# Side-chain changes in a minibinder against a sigma-70 region 4 protein

The target was an RNA polymerase sigma-70 region 4 domain-containing protein from Actinomycetota.

Target sequence: MQRRLTPKQVERLVDRYQGGATVYELADEFKCSRGTVSKKLKTAGVTLRRTPPTKKQIDEMVRLYESGLSLERTGERAGFTAHTVLKYLQGRGVRTRDTHGNAR

Starting binder sequence: MSADQLIDLALDEIDDHTIEQLESYIAMIESYLRNRPLSARQKRRARNALRRLRRQLRAARAAAQQ

Predicted starting complex, target first:
Amino acid sequence: MQRRLTPKQVERLVDRYQGGATVYELADEFKCSRGTVSKKLKTAGVTLRRTPPTKKQIDEMVRLYESGLSLERTGERAGFTAHTVLKYLQGRGVRTRDTHGNAR
Amino acid sequence: MSADQLIDLALDEIDDHTIEQLESYIAMIESYLRNRPLSARQKRRARNALRRLRRQLRAARAAAQQ
């Protein structure tokens, strides 16, 4: 059962989100649904961010890709789009292949 | 948090706020008016919001006494 947020809690929630907290973290901290968090943020005019992968998730992307999987297959296994996988592999300095296996 | 964000939150579902929520939003908006550099537009929005919130608070208090 979700709890009604006080106005001070809502102020803190918005400030925490703009400071980098995730919707998941805020829902857990404030004991309400993620939908409630998202609604308050949208009412406040805050554009929701995508949740970035964790270090462990990026490590798994690297492992899967270097084992031979395509960006798309890596994304399916790791839970991210191929575009996101490409972004974070490049951020780690991993040379990527095009769809025909050529280096990028 | 900006004044515009606070006002939007305070007015959202205004009929569903509890007396305690109404009192708290009113106090927060009053504090922003005293303590923050607001634009003329933001001050007008805040005063209009306070008028609506105070009206709703009076109605909610009257209903609670019945």

All structures and effects described here came from computation, and none was measured in an experiment.

## Contacts around the target's P7, E11 and A44

The first variant made the change Y25R in the binder's second helix, where the tyrosine lay against the target's P7. It was a far poorer predicted binder than the starting design, which remained the baseline. No reliable bound arrangement emerged. Aromatic rings pair well with proline, and a flexible, charged arginine probably could not offer the same surface.

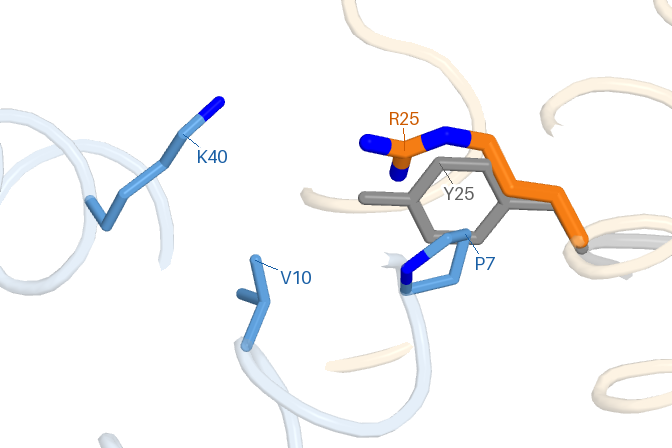
Y25R is overlaid on the earlier pose, with the old side chain in gray, the new one in orange and target residues P7, V10 and K40 in blue. Here and below, any dashes link polar atoms that lie close in one sampled model; a bond that most other predictions lack is treated as absent in the text.

M1L changed the binder's first residue, which rested on the target's E11 and V14 and formed a backbone hydrogen bond with its D15. Predicted binding was greatly reduced, and the binder's position became uncertain. Leucine is also hydrophobic, so the slender, unbranched shape of methionine may have been what mattered.

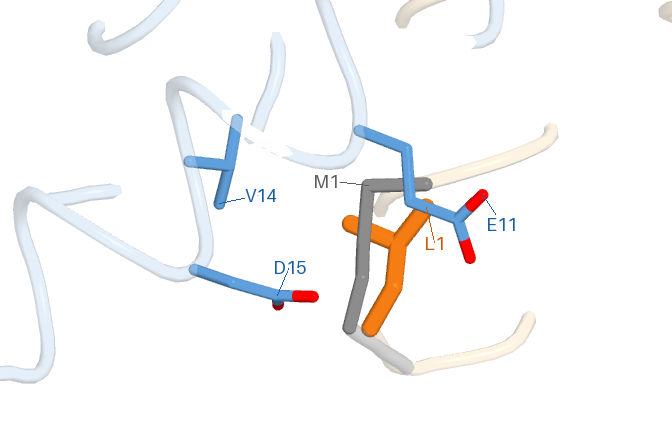
M1L is shown with target residues E11, V14 and D15.

In the binder's first helix, L9A shortened a side chain that touched the target's V10, K40, T43 and A44. The predicted effect was strongly negative, with no dependable model of the complex. Leucine had spanned two target helices, and the lone methyl group of alanine was probably too small to fill that space.

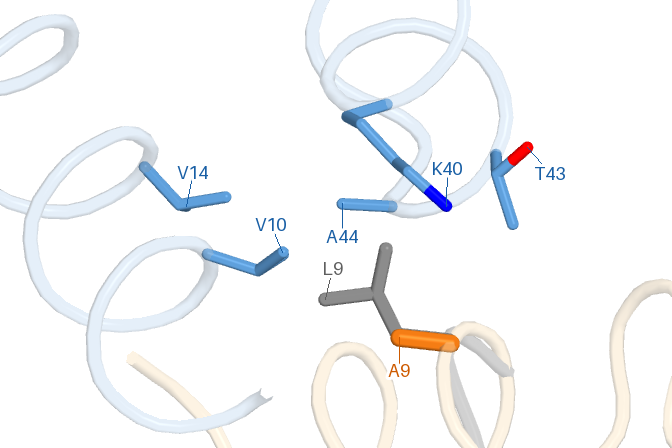
L9A is overlaid on the earlier pose, beside target residues V10, V14, K40, T43 and A44.

Y32N replaced a tyrosine in the binder's second helix that was hydrogen bonded to the target's E11. This variant was a poorer predicted binder, so the starting design was kept. The binder could not be placed with confidence, which left open whether the hydrogen bond or the ring had been more important.

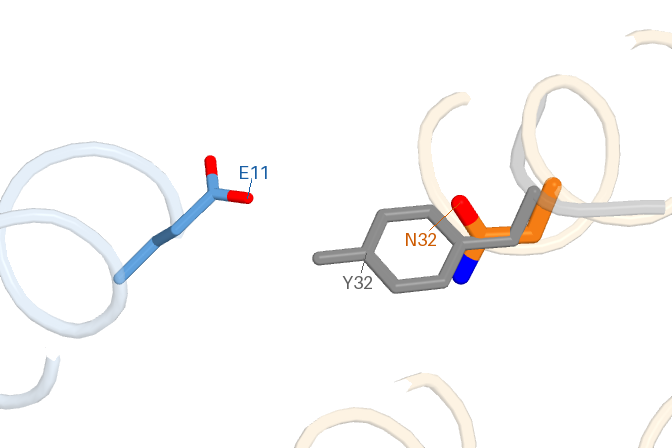
Y32N appears next to the target's E11.

## The target's R4 and the helical face beyond it

Q21D, also in the second helix, changed a glutamine that touched the target's P7 and made hydrogen bonds to its R4 and the backbone of its L5. Predicted binding was improved, and the variant became the baseline. D21 stayed against P7 and formed a salt bridge with R4. The bond to L5 disappeared, as did those from binder Q5 to the target's A44 backbone and from the binder's D16 backbone to R4. Pairing a negative charge with the arginine apparently outweighed these losses.

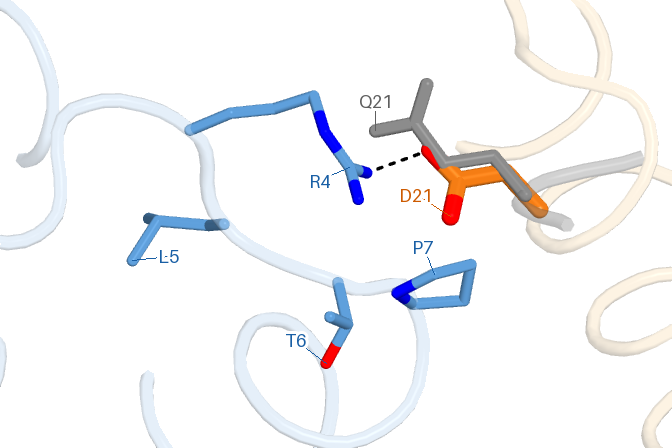
Q21D is shown with target residues R4, L5, T6 and P7.

Q5D placed an aspartate in the binder's first helix, where glutamine had leaned on the target's A44. The result was a much poorer predicted binder than the baseline, with no trustworthy pose. Aspartate is shorter than glutamine, and its charge may have been costly beside a nonpolar alanine.

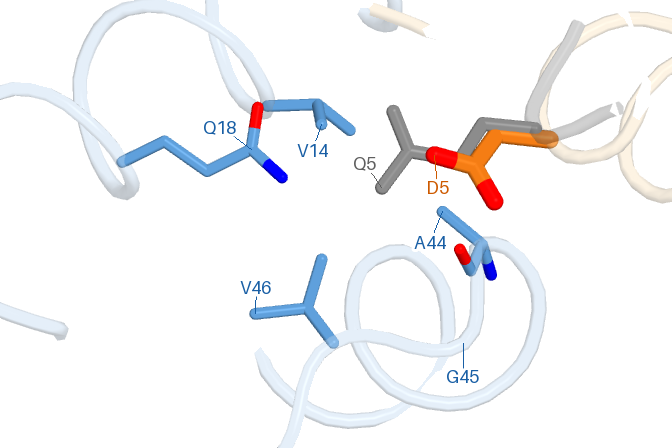
Q5D is shown among target residues V14, Q18, A44, G45 and V46.

Y25R was then tried on the baseline carrying D21, in which the binder's tyrosine still met the target's P7. Predicted binding again fell sharply, and no convincing complex was found. The salt bridge at binder position 21 did not seem to make up for the missing ring.

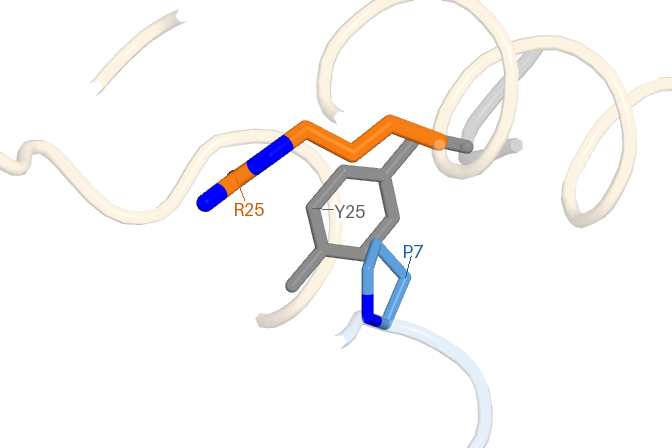
Y25R is overlaid on the earlier pose, next to the target's P7.

M1K put a lysine in place of the binder methionine that contacted the target's E11, V14 and D15. The predicted effect was large and negative, and the binding mode was left unresolved. A positive charge might look well suited to two acidic neighbors, but the nonpolar fit of methionine against V14 was probably worth more.

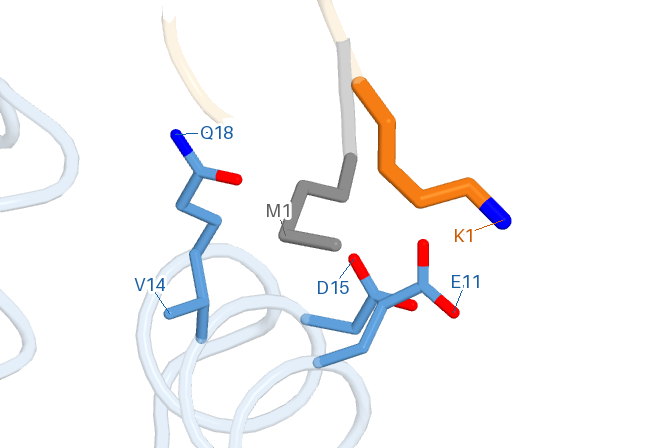
M1K appears with target residues E11, V14, D15 and Q18.

## The patch around the target's T43 and A44

D12A changed a residue in the loop after the binder's first helix. The aspartate touched the target's T43, although the salt bridge it had made with target K39 in the starting design was already absent. This variant was a better predicted binder, and A12 joined D21 in the baseline. The alanine only grazed T43. Elsewhere, binder R36 gained a salt bridge with target E11, while binder L9 lost contact with target K40. A small, neutral residue may have let the binder settle differently, since the local contact alone did not explain the gain.

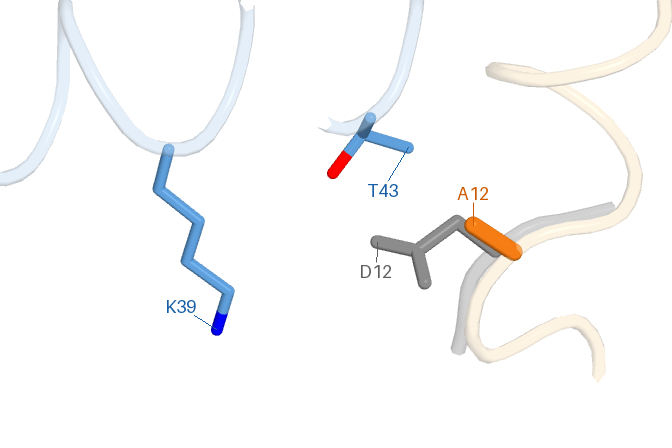
D12A is shown with target residues K39 and T43.

L9F enlarged the binder leucine that now sat against the target's V10, T43 and A44. Predicted binding was severely reduced, and the binder had no well-defined place on the target. Together with L9A, this suggested a site with a narrow tolerance for size and shape, which alanine underfilled and a rigid ring crowded.

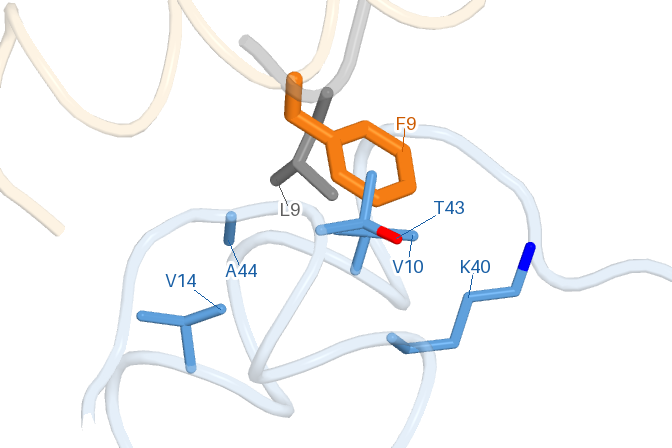
L9F is shown among target residues V10, V14, K40, T43 and A44.

Back in the binder's loop, A12L replaced the alanine that lightly brushed the target's T43. The predicted effect was strongly negative, so alanine stayed. Leucine made no more contact with T43, while the binder's Q5, L9 and E13 lost their respective interactions with the target's A44, V10 and K39, the last a salt bridge. The added bulk probably shifted this part of the binder, consistent with a preference for a small residue here.

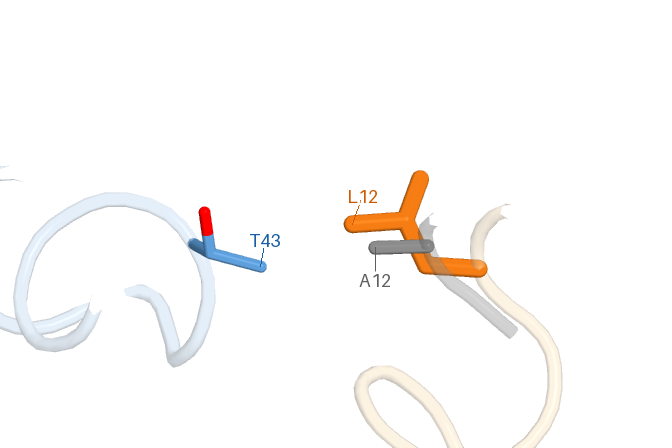
A12L appears beside the target's T43.

D8N exchanged an acid for its amide in the binder's first helix, where the aspartate had scarcely reached the target's T43 and A44. Predicted binding was improved, and N8 was carried forward with A12 and D21. The asparagine rested on A44 and hydrogen bonded to its backbone. Unlike a charged aspartate, an amide can donate a hydrogen bond to a backbone carbonyl, which likely accounted for the gain at almost no change in size.

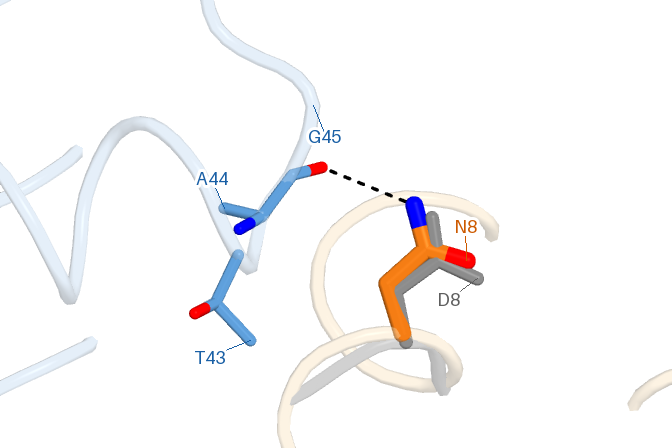
D8N is shown with target residues T43, A44 and G45.

## The binder's N-terminal end

On this baseline, M1R replaced the methionine that still lay across the target's E11 and V14 and bonded through its backbone to D15. The variant was a far poorer predicted binder. R1 held no lasting contact with the target, although binder Q5 now touched target V46 and binder Y32 pressed against target E11. As with lysine, a charged tip seemed a poor substitute for nonpolar packing.

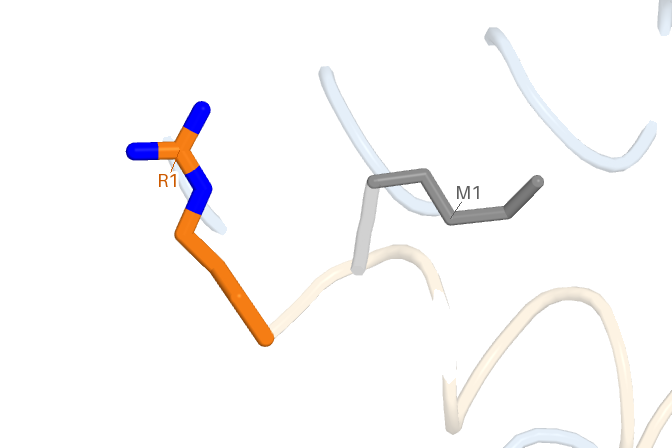
M1R is shown with the earlier binder laid onto the variant's pose.

M1F offered an aromatic ring to the same target residues, E11, V14 and D15. Predicted binding was greatly reduced. F1 kept the contacts of methionine, but binder Q5 lost a hydrogen bond to target Q18 and binder M28 lost contact with target K8, both of which the baseline had by then acquired. Making room for the ring may have disturbed the fit elsewhere.

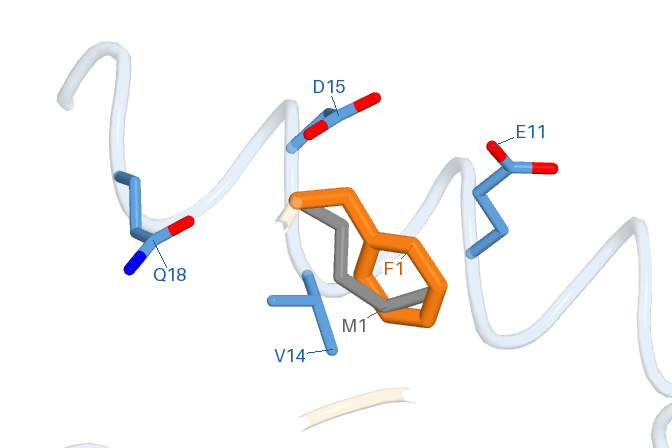
M1F appears with target residues E11, V14, D15 and Q18.

Q5F changed the binder glutamine that bonded to the target's Q18 and touched its A44. The predicted effect was heavily negative, and no reliable pose was obtained. Phenylalanine is bulkier and cannot make that hydrogen bond. Taken with Q5D, the result pointed to a need for a neutral, polar side chain with the reach of glutamine.

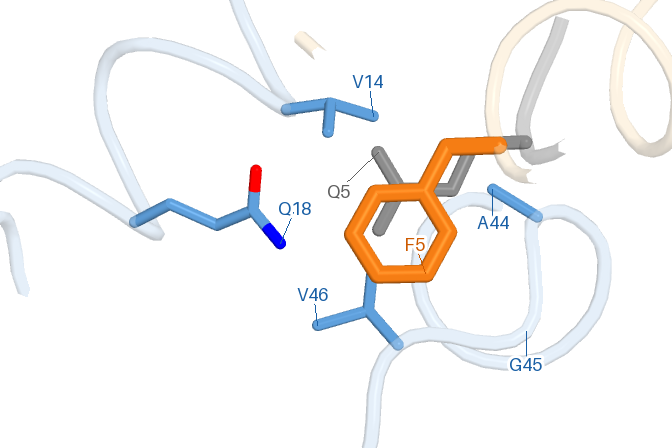
Q5F is shown among target residues V14, Q18, A44, G45 and V46.

## Along the binder's first and second helices

D21E lengthened the binder's acidic side chain that paired with the target's R4 and touched its P7. Predicted binding was essentially unchanged, and the baseline kept D21. E21 preserved both interactions and also lay along R4, while the backbone hydrogen bond from binder D16 to R4 returned. These extra contacts brought no clear benefit, suggesting that charge mattered more than length.

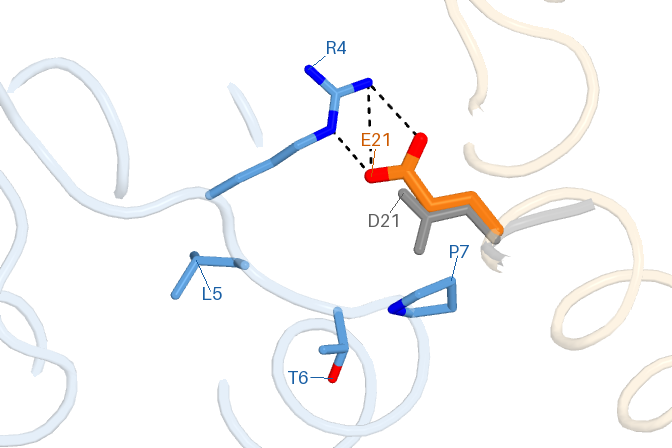
D21E is shown with target residues R4, L5, T6 and P7.

Farther along the second helix, M28F replaced a methionine that covered the target's P7, K8 and E11. This gave a much poorer predicted binder. F28 touched the same residues, but the hydrogen bonds from binder Q5 to target Q18 and from binder Y32 to target E11 were lost. The stiff ring may have altered how the binder sat, where methionine could bend to follow the surface.

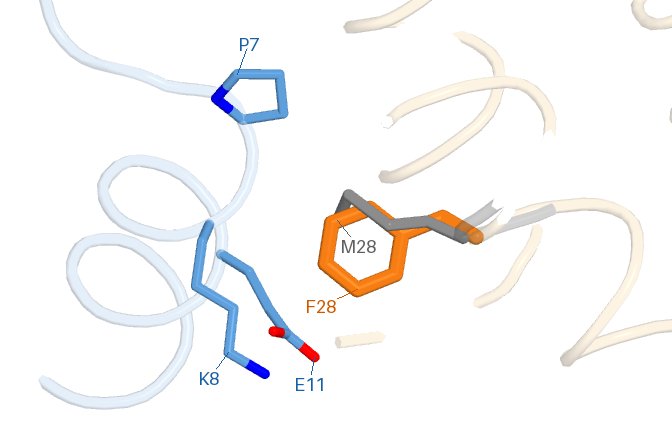
M28F appears with target residues P7, K8 and E11.

In the first helix, N8Y changed the asparagine that touched the target's A44 and bonded to its backbone. Predicted binding was sharply reduced. Y8 lay against the target's T43 and A44 but made no such bond. As with aspartate at this position, the missing hydrogen bond was a likely weakness, and a larger side chain did not compensate.

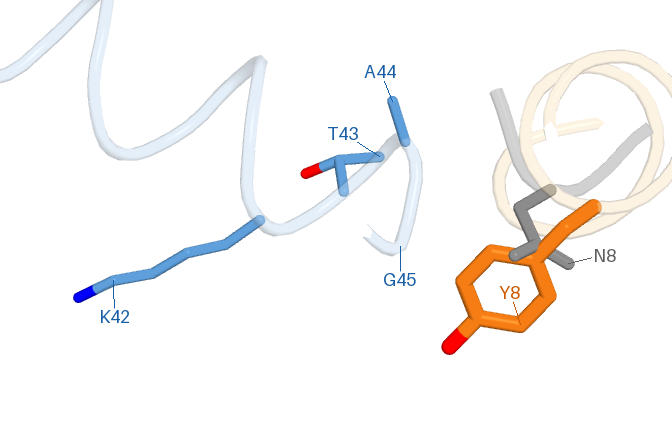
N8Y is shown with target residues K42, T43, A44 and G45.

Y32H put a smaller ring in place of the binder tyrosine that hydrogen bonded to the target's E11. The predicted effect was about neutral, and Y32 was retained. H32 had no persistent contact with the target, so the bond to E11 appeared dispensable. Since asparagine had fared worse on an earlier baseline, an aromatic ring may have been useful here, though the contacts did not show why.

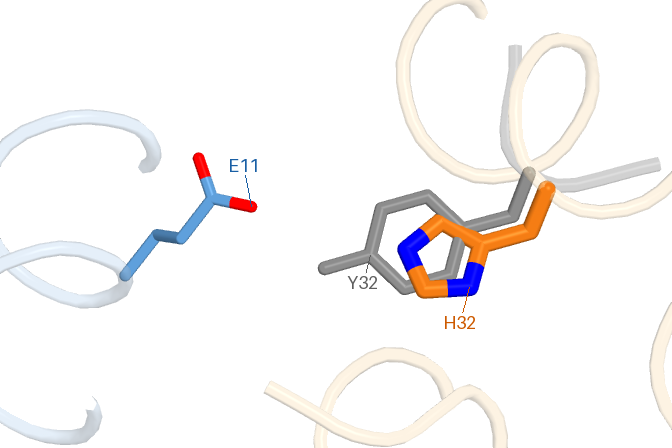
Y32H appears next to the target's E11.

## The interface as a whole

The best design combined D8N, D12A and Q21D. It was a far better predicted binder than the starting design, and its interface was modelled with confidence.

Final binder sequence: MSADQLINLALAEIDDHTIEDLESYIAMIESYLRNRPLSARQKRRARNALRRLRRQLRAARAAAQQ

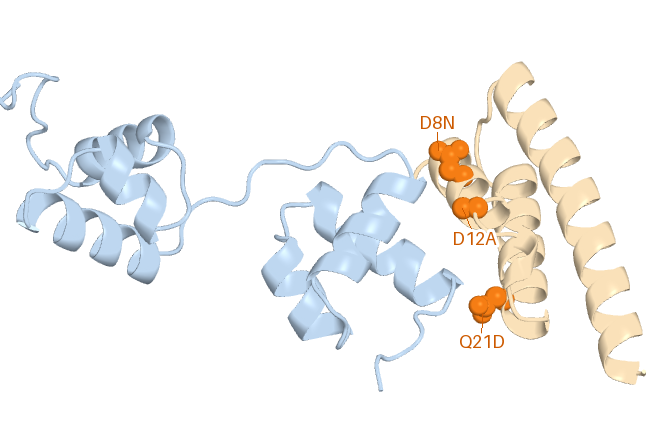
The final complex is shown with the target in pale blue, the binder in pale orange and the changed side chains N8, A12 and D21 as orange spheres.

The predictions favored a binder anchored by closely fitted nonpolar side chains: M1 against the target's E11 and V14, L9 against its V10, T43 and A44, Y25 on its P7, and M28 across its P7, K8 and E11. Among the residues tried, that meant flexible methionine at binder positions 1 and 28, medium-sized leucine at 9 and an aromatic ring at 25.

Around these anchors, the predictions favored polar groups matched to specific partners. Either acid at binder position 21 suited the target's R4, while neutral amides at 5 and 8 suited its Q18 and the backbone of its A44. Binder position 12 did best with a small residue, and position 32 accepted tyrosine or histidine. Binder E13 paired with target K39 and binder S24 touched target P7, but neither was varied.

The changes to avoid, according to the predictions, were a positive charge at binder position 1 or 25, an aspartate at 5, a branched leucine at 1, a much smaller residue at 9 or 32, and extra bulk at 1, 5, 8, 9, 12 or 28.